Side-chain edits to an antibody Fv modelled against a FIVAR domain-containing protein

Target, a FIVAR domain-containing protein from Streptococcus pneumoniae: TDAKQSEVNSETASLKTAISRLNTDKVELENQLKIAQGKTETDFSMGSWTVLSTAQNKAQEVKDNGTATQDQINEAEQNLKTALAGLTVDKSQLESKLTDTASK

Starting antibody Fv: VH: QVQLVQSGAEVKKPGSSVKVSCRASGGTLSGAFVSWVRQAPGQGLEWMGGIHYFDGNAHYAQKFQGRVTITADASTSTAYMELSSLRSEDTAVYYCARLEVKPGSGPSLFDAQTDYWGQGTLVTVSS VL: AIRMTQSPSSVSASVGDRVTITCRASQSINNELAWYQQKPGKAPKLLIYSASRLQSGVPSRFSGSGSGTDFTLTISSLQPEDFATYYCQQLFKPPLTFGPGTKVDIK

The predicted pose of the binder on its target:
């Protein structure tokens, strides 16, 4: 009786986990990861880049986690959006790129 | 809760190399940036280089380019700095320092700051 | 590389005095500037980050201001334990250079 109840409880927990994964949506997380992948470190300040790379690492971890909950996905997505919005342009690198383009 | 523990003091001859380790305990190194900073006796702080643990991308001050190699081992939460072709002017205390990302308050939602320093490693170069 | 300067190189002051230390960057670093306190034989200790944000556990008599190229650390009422050397560091882009330091002696 205790063994059968333990088996039912374990199977119920596994089913709840599987249902939670089936109901999750990672589309926006994946979109934000693609945007982040297009950024070039030397275009931005070191501090803002470190914030982005930290958020990007966590977002990739969540994307690859087949049992991530929607709450985990939403948090990683929001942190990545915030890091992307917080990127600070290194004006000296931008000026260098504009000079190179003009010399062509 | 993060502590950075460095390897012990070393005495080296000119022309040799030294490798200093910096192990993080009580946290992870994922997404962090670790700097190496040295201080010669009676002198100021000198940034040597640093490394991002996420992609292993290292940066070096021009003065040390070609003589310093900075690496990280995520499985042991340890960063390393190796300085080659040692000279007497390389005698200094060598520090590791970790740049952390914390949630911001007010308008900034995230801040990066260097809050953790190792205890320092004295490297003495003498003949 | 972004060059950092500090002024003054040293200062002698009495307990209770207001001490102001300035730091200048050779190009804009926005607000990506930290201030450290270092006592002999010890690792540096973070006081101020992002130019003006006070690190947890640091007394409120310490404050930072500035953006762009000009930055100031202020100790509003100097205490005996504030005898130390103070460094600024830019965190805008590698190499993450330090200022040369300002030694504060208490008379």
């Amino acid at each position: 009786t205790d063994a059968k109840q333990s088996e039912v409880n374990s199977e119920t927990a596994s089913l709840k986990t599987a249902i939670s994964r089936l109901n999750t949506d990672k589309v926006e997380l994946e979109n934000q990861l693609k945007i982040a992948q297009g950024k070039t470190e030397t275009d931005f300040s070191m501090g803002s880049w470190t914030v982005l790379s930290t958020a990007q690492n966590k977002a990739q971890e969540v994307k690859d986690n087949g049992t991530a909950t929607q709450d985990q996905i939403n948090e990683a997505e929001q942190n990545l959006k915030t890091a992307l919005a917080g990127l600070t342009v290194d004006k000296s690198q931008l000026e260098s790129k504009l000079t190179d383009t003009a010399s062509k | 809760q993060v502590q950075l523990v460095q390897s012990g003091a070393e005495v080296k001859k000119p022309g040799s190399s030294v490798k200093v380790s910096c192990r993080a305990s009580g946290g992870t190194l994922s997404g962090a940036f670790v700097s190496w900073v040295r201080q010669a006796p009676g002198q100021g702080l000198e940034w040597m280089g640093g490394i991002h643990y996420f992609d292993g991308n290292a940066h070096y001050a021009q003065k040390f380019q070609g003589r310093v190699t900075i690496t990280a081992d995520a499985s042991t939460s340890t960063a390393y700095m190796e300085l080659s072709s040692l000279r007497s002017e390389d005698t200094a205390v060598y520090y590791c320092a970790r740049l952390e990302v914390k949630p911001g308050s007010g308008p900034s939602l995230f801040d990066a700051q260097t809050d953790y320093w190792g205890q320092g490693t004295l490297v003495t170069v003498s003949s | 590389a972004i060059r950092m300067t500090q002024s003054p190189s040293s200062v002698s002051a009495s307990v209770g005095d207001r001490v102001t230390i300035t730091c200048r960057a050779s190009q804009s670093i926005n607000n990506e500037l930290a201030w450290y306190q270092q006592k002999p034989g010890k690792a540096p200790k973070l006081l101020i980050y992002s130019a003006s944000r006070l690190q947890s556990g640091v007394p409120s008599r310490f404050s930072g201001s500035g953006s762009g190229t000009d930055f100031t650390l202020t100790i509003s009422s100097l205490q005996p334990e504030d005898f130390a050397t103070y460094y600024c560091q830019q965190l805008f882009k590698p190499p993450l250079t330090f200022g040369p330091g300002t030694k504060v002696d208490i008379k």

The site comprises a mostly helical stretch from Glu41 to Asn57 and a second segment around Asp90. Initially, both antibody chains pack around Met46, the heavy chain covers Thr50, Val51 and Thr54, and the light chain reaches Asp90. Antibody residues carry H: or L: for the heavy or light chain and are numbered sequentially along each; unprefixed residues belong to the target. All structures and binding effects described here are predicted, not measured. Each step is compared with the parent sequence, the best design up to that point.

Step 1 changes H:glycine 31 to alanine and L:leucine 96 to phenylalanine, which together seem to disfavor complex formation in the model. In the parent sequence, the H:Gly31 backbone hydrogen-bonds to Thr54 and L:Leu96 packs against Met46. The variant cannot be placed reliably. Both edits add bulk, so either could cause crowding.

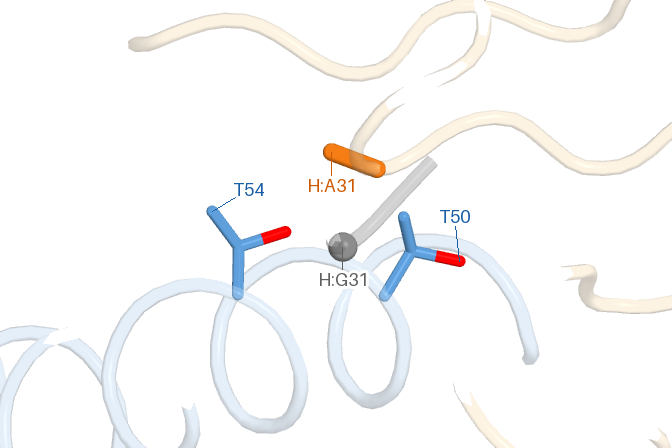
H:glycine 31 to alanine beside Thr50 and Thr54, with the old side chain gray, the new one orange and target residues blue. Each close-up shows one of several predicted models, with close polar atoms joined by dashes; the text counts only contacts that most of the models share.

Step 2 changes L:lysine 93 to threonine, in CDR-L3, and computed binding is essentially unaltered. Lysine forms a salt bridge with Asp90 and a hydrogen bond with Ser92, whereas threonine hydrogen-bonds to Asp90 and Gln93. A neutral polar group apparently can stand in for the charge. With no gain, lysine stays.

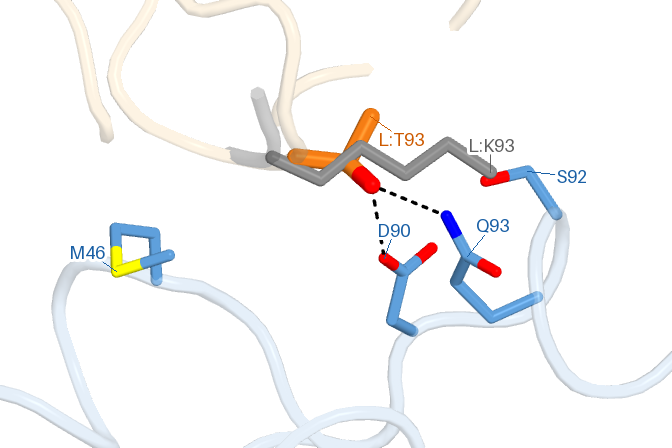
L:lysine 93 to threonine with Asp90, Ser92 and Gln93.

Upon changing H:phenylalanine 54 to threonine, L:leucine 91 to tyrosine and L:phenylalanine 92 to histidine in step 3, the complex is predicted to form less readily. Beforehand, H:Phe54 rests on Asn57, L:Leu91 grazes Met46 and Gly47, and L:Phe92 packs on Ser45 and Asp90 while hydrogen-bonding to Met46, backbone to backbone. No dependable structure emerges to distinguish the edits' effects.

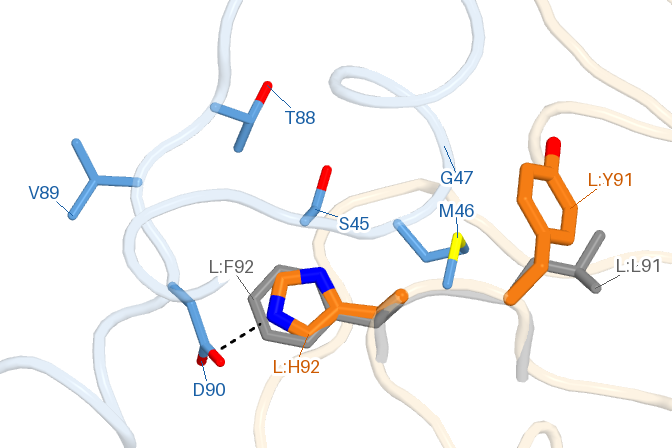
L:phenylalanine 92 to histidine and L:leucine 91 to tyrosine near Ser45, Met46 and Asp90.

In step 4, the binder bearing H:aspartate 55 to leucine is predicted to outperform the parent sequence. Aspartate at this CDR-H2 position makes no lasting contact, while leucine packs on Ser53; H:Leu109 also moves from Thr82 to Gly86. A nonpolar side chain probably lies against the helix more easily than a carboxylate, which is costly to strip of water. The edit is carried forward.

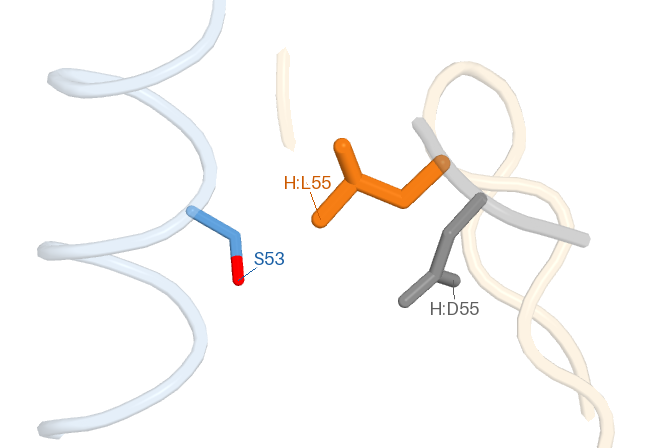
H:aspartate 55 to leucine beside Ser53.

When step 5 changes H:phenylalanine 33 to isoleucine, H:phenylalanine 54 to leucine and H:phenylalanine 110 to valine, predicted affinity rises. H:Val110, in CDR-H3, packs on Gly47 and Ser48 where the ring lay on Val51. H:Ile33 touches Met46 more lightly than its predecessor, and H:Leu54 gives up a faint contact with Asn57. Meanwhile H:Leu55 gains Asn57 and H:Pro103 gains Val51, although H:His52 and H:Leu109 lose packing. Smaller side chains may let the loops settle against the helix, but no edit can be credited individually. All three enter the parent sequence.

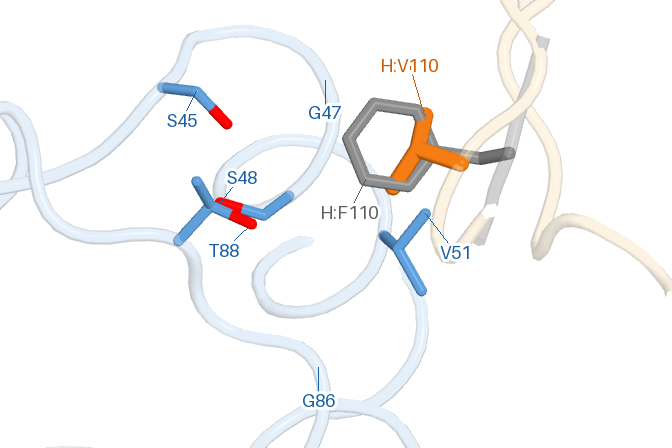
H:phenylalanine 110 to valine with Gly47, Ser48 and Val51.

Should step 6 be adopted, changing H:histidine 59 to glutamine, L:leucine 91 to glutamine and L:proline 94 to histidine, the target is expected to be held far more weakly. H:His59 hydrogen-bonds to Glu41, L:Pro94 packs on Met46 and L:Leu91 brushes it. The variant's placement is uncertain, but polar groups may be poor neighbors for the hydrophobic methionine.

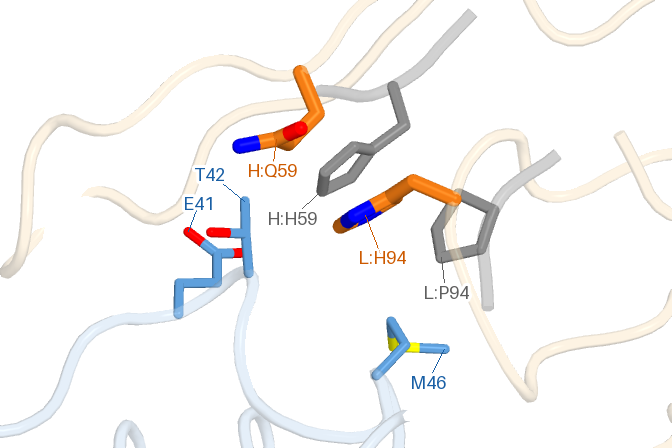
L:proline 94 to histidine and H:histidine 59 to glutamine with Glu41, Thr42 and Met46.

Step 7 changes L:phenylalanine 92 to glutamate, L:lysine 93 to tyrosine and L:proline 94 to tyrosine, and the model suggests this strongly disfavors complex formation. L:Glu92 keeps the Ser45 and Met46 contacts but no longer packs on Asp90. L:Tyr93 trades the salt bridge and a bond to the Thr42 backbone for packing on Ser45 and Asp90 and a bond to the Val89 backbone. L:Tyr94 still meets Met46, while L:Gln27 loses a hydrogen bond to Asp90. Removing a positive charge and adding a negative one near Asp90 is plausibly unfavorable.

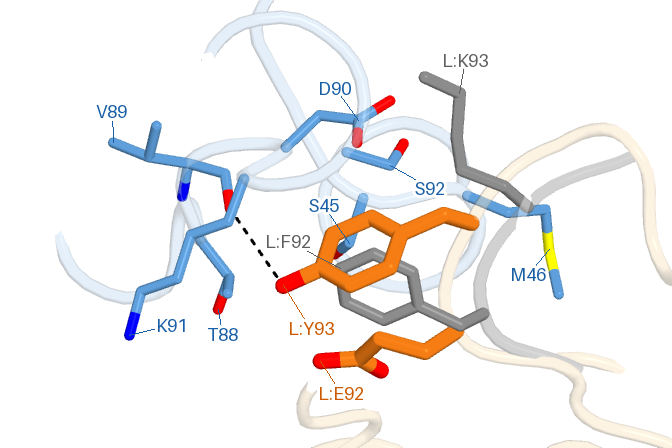
L:lysine 93 to tyrosine and L:phenylalanine 92 to glutamate near Ser45, Val89 and Asp90.

For step 8, H:asparagine 57 to arginine, H:lysine 102 to tryptophan and L:leucine 96 to tyrosine, computed binding is much weaker. H:Asn57 and H:Lys102 only skim Glu41 and Val51, respectively, whereas L:Leu96 packs on Met46. No trustworthy arrangement is found. As in step 1, an aromatic ring at L:96 may be too large, though neither step isolates it.

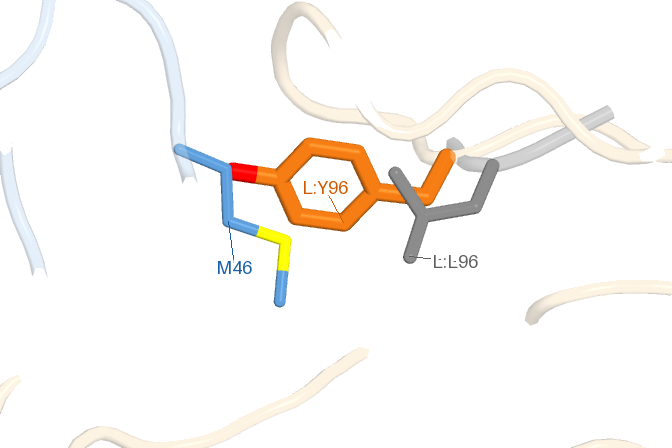
L:leucine 96 to tyrosine beside Met46.

Upon changing H:leucine 55 to histidine in step 9, the modelled complex forms far less readily. Leucine's packing on Ser53 and Asn57 disappears, histidine finds no stable partner, and the antibody shifts. New hydrogen bonds from L:Glu32 to Ser45 and L:Lys93 to Ser92 do not compensate. Together with step 4, this suggests that nonpolar packing here helps seat the heavy chain.

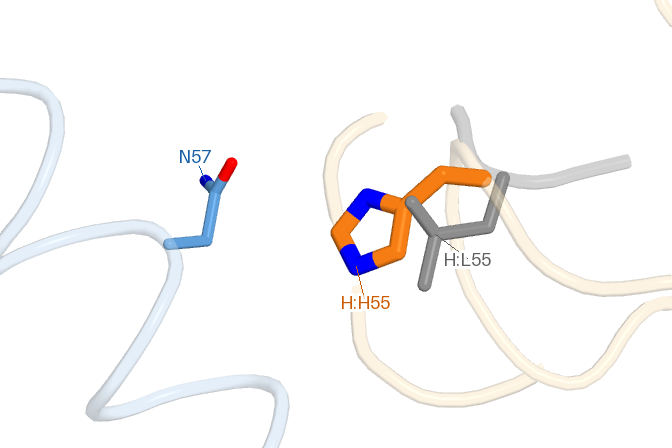
H:leucine 55 to histidine near Asn57, with the old binder laid onto the new pose.

The step 10 binder, bearing H:isoleucine 33 to glycine, H:leucine 55 to tyrosine and H:leucine 109 to isoleucine, underperforms the parent sequence in the prediction. H:Tyr55 retains Ser53 and Asn57 and adds packing and a hydrogen bond at Thr54, and H:Ile109 sits more firmly on Gly86. H:Gly33 loses light contacts with Met46 and Thr50. The added contacts do not explain the decline; a gap or extra flexibility at the glycine might.

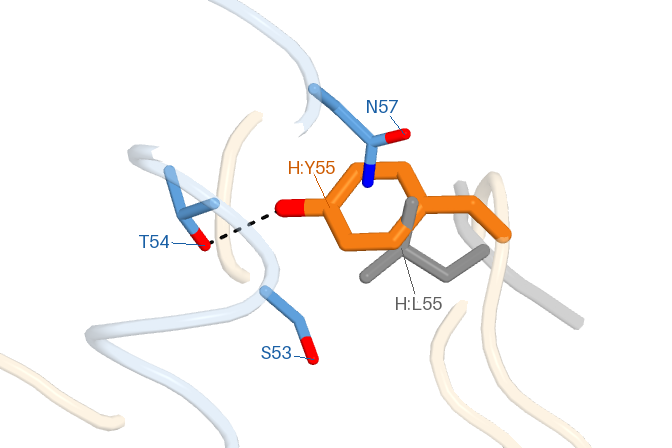
H:leucine 55 to tyrosine with Ser53, Thr54 and Asn57.

When step 11 changes L:leucine 96 to isoleucine, predicted affinity falls sharply. Both isomers pack on Met46, and H:Leu109 and H:Val110 even gain packing on Gly86 and Val51, so the contacts offer no explanation. Isoleucine branches closer to the backbone, and the position may need leucine's particular shape, consistent with the aromatic variants.

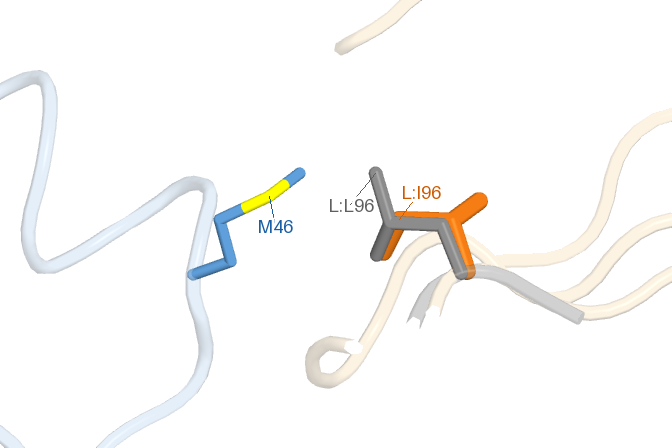
L:leucine 96 to isoleucine beside Met46.

Should step 12 be adopted, with H:histidine 52 to glycine, H:leucine 55 to phenylalanine and L:phenylalanine 92 to methionine, the computed hold on the target becomes much weaker. H:His52 lies only lightly on Thr50 and Thr54, but the other edits replace residues that pack on Ser53 and Asn57 and on Ser45 and Asp90. The variant has no well-defined binding mode, leaving the cause open.

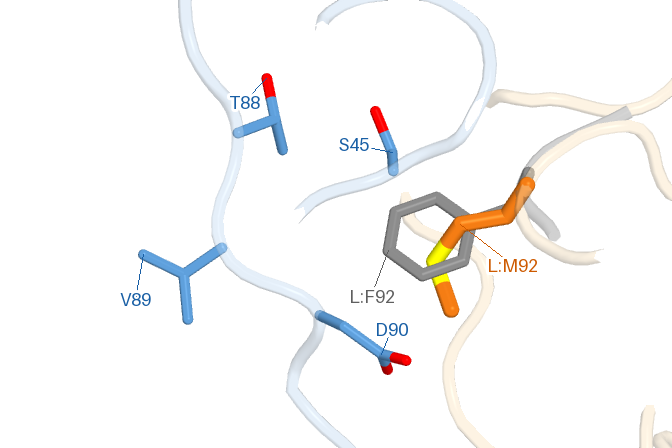
L:phenylalanine 92 to methionine near Ser45 and Asp90.

Step 13 changes H:proline 103 to tryptophan, H:valine 110 to threonine and L:phenylalanine 92 to serine, which in the model seems to disfavor complex formation markedly. H:Trp103 extends from Val51 to Thr82 and Ala83, and H:Thr110 keeps Gly47 while exchanging Ser48 for Val51. L:Ser92 retains only the backbone bond to Met46, and L:Gln27 releases Asp90. Lost ring packing may outweigh the wider heavy-chain reach.

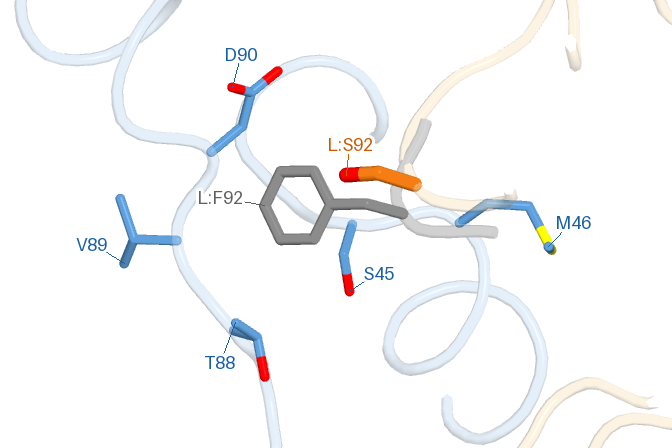
L:phenylalanine 92 to serine with Ser45, Met46 and Asp90.

For step 14, H:leucine 55 to arginine, L:asparagine 30 to valine and L:phenylalanine 92 to tyrosine, computed binding is far weaker. L:Tyr92 preserves the phenylalanine's contacts, and L:Val30, like asparagine, just reaches Thr88. H:Arg55 leaves Ser53 and Asn57 to pack on Trp49 and hydrogen-bond to Gln56, and the antibody shifts. The resemblance to step 9 points to the arginine, without isolating it.

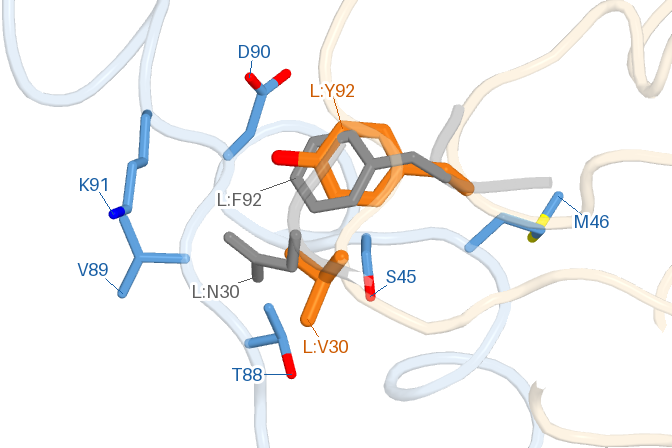
L:phenylalanine 92 to tyrosine and L:asparagine 30 to valine near Ser45, Thr88 and Asp90.

Upon changing H:valine 101 to isoleucine and H:alanine 112 to valine in step 15, the complex is predicted to form more readily. H:Ile101 keeps valine's packing on Gly47 and Thr50, and H:Val112 lightly touches Met46 and Gly47, where alanine has no steady contact. H:Pro103 loses Val51 and H:Val110 loses Ser48. Slightly larger aliphatic groups may better fill the space over Gly47, which has no side chain. Both edits are carried forward.

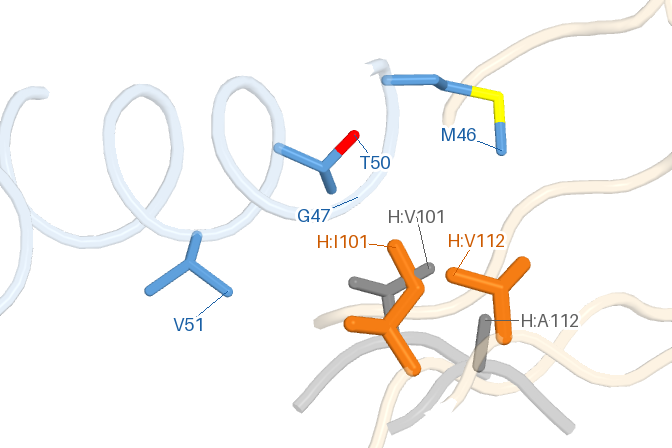
H:valine 101 to isoleucine and H:alanine 112 to valine with Met46, Gly47 and Thr50.

The step 16 binder, bearing H:asparagine 57 to lysine and H:leucine 109 to glycine, is expected to perform like the parent sequence. H:Lys57 turns a marginal contact with Glu41 into a salt bridge, while H:Gly109 loses a faint one with Gly86. The bridge may be too exposed to add much, or the edits may cancel. Neither is kept.

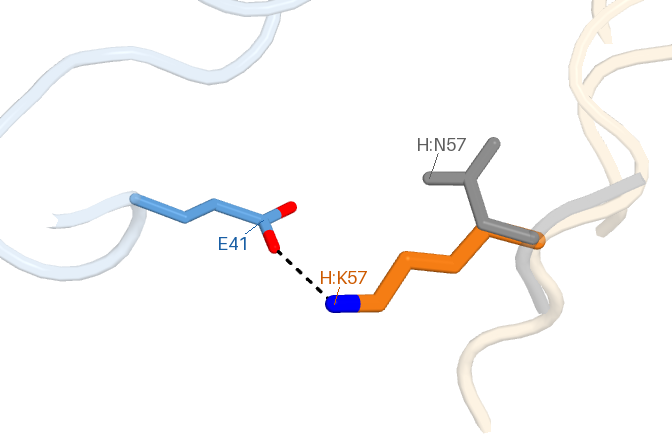
H:asparagine 57 to lysine beside Glu41.

When step 17 changes L:phenylalanine 92 to asparagine, predicted affinity falls steeply. The backbone bond to Met46 survives, but packing on Ser45 and Asp90 is lost, as are L:Gln27's hydrogen bond and L:Lys93's packing with Asp90. This lone edit suggests that the ring both covers the target loops and helps position its neighbors.

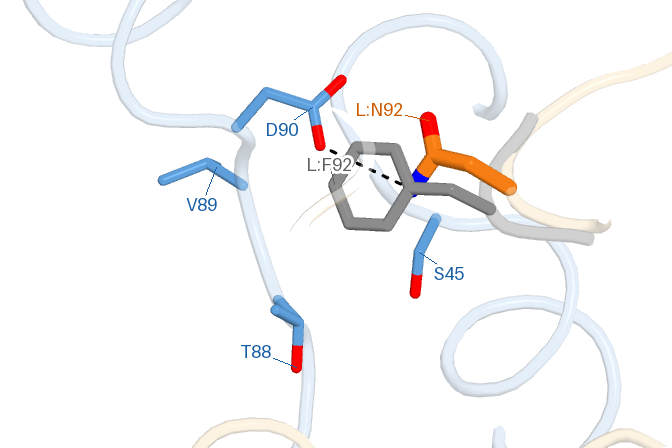
L:phenylalanine 92 to asparagine near Ser45 and Asp90.

The best design is that of step 15, with a confidently modelled interface and much better predicted binding than the start. It carries H:Ile33, H:Leu54, H:Leu55, H:Ile101, H:Val110 and H:Val112, with the light chain unchanged.

Final antibody Fv: VH: QVQLVQSGAEVKKPGSSVKVSCRASGGTLSGAIVSWVRQAPGQGLEWMGGIHYLLGNAHYAQKFQGRVTITADASTSTAYMELSSLRSEDTAVYYCARLEIKPGSGPSLVDVQTDYWGQGTLVTVSS VL: AIRMTQSPSSVSASVGDRVTITCRASQSINNELAWYQQKPGKAPKLLIYSASRLQSGVPSRFSGSGSGTDFTLTISSLQPEDFATYYCQQLFKPPLTFGPGTKVDIK

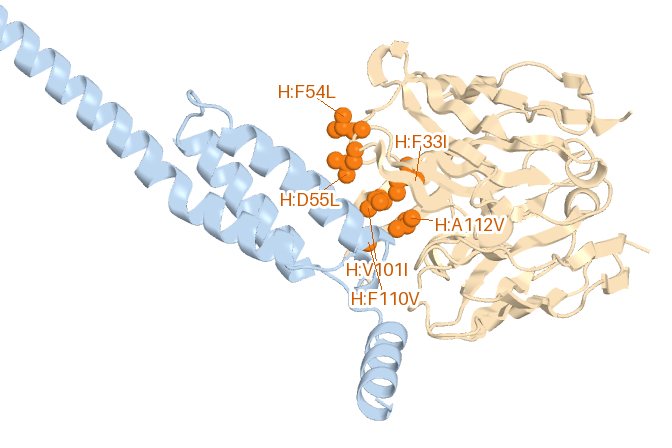
The final complex, with the target pale blue, the binder pale orange and side chains that differ from the start as orange spheres.

For this target, the predictions favor a close nonpolar fit around Met46, supplied by H:Ile33, H:Leu99, L:Pro94 and L:Leu96. They favor moderate aliphatic side chains along the helix: leucine at H:55 against Ser53 and, on evidence from combined edits, isoleucine at H:101 and valine at H:110 and H:112 around Gly47. Phenylalanine is preferred at L:92, over Ser45 and Asp90. Polar partners complete the interface, with H:His59 at Glu41 and L:Gln27 and lysine or threonine at L:93 meeting Asp90. The predictions argue against charged or polar residues at H:55, small polar residues at L:92, and reshaping L:Leu96 even to its isomer. Extra contacts alone, including a new salt bridge to Glu41, do not ensure better computed binding.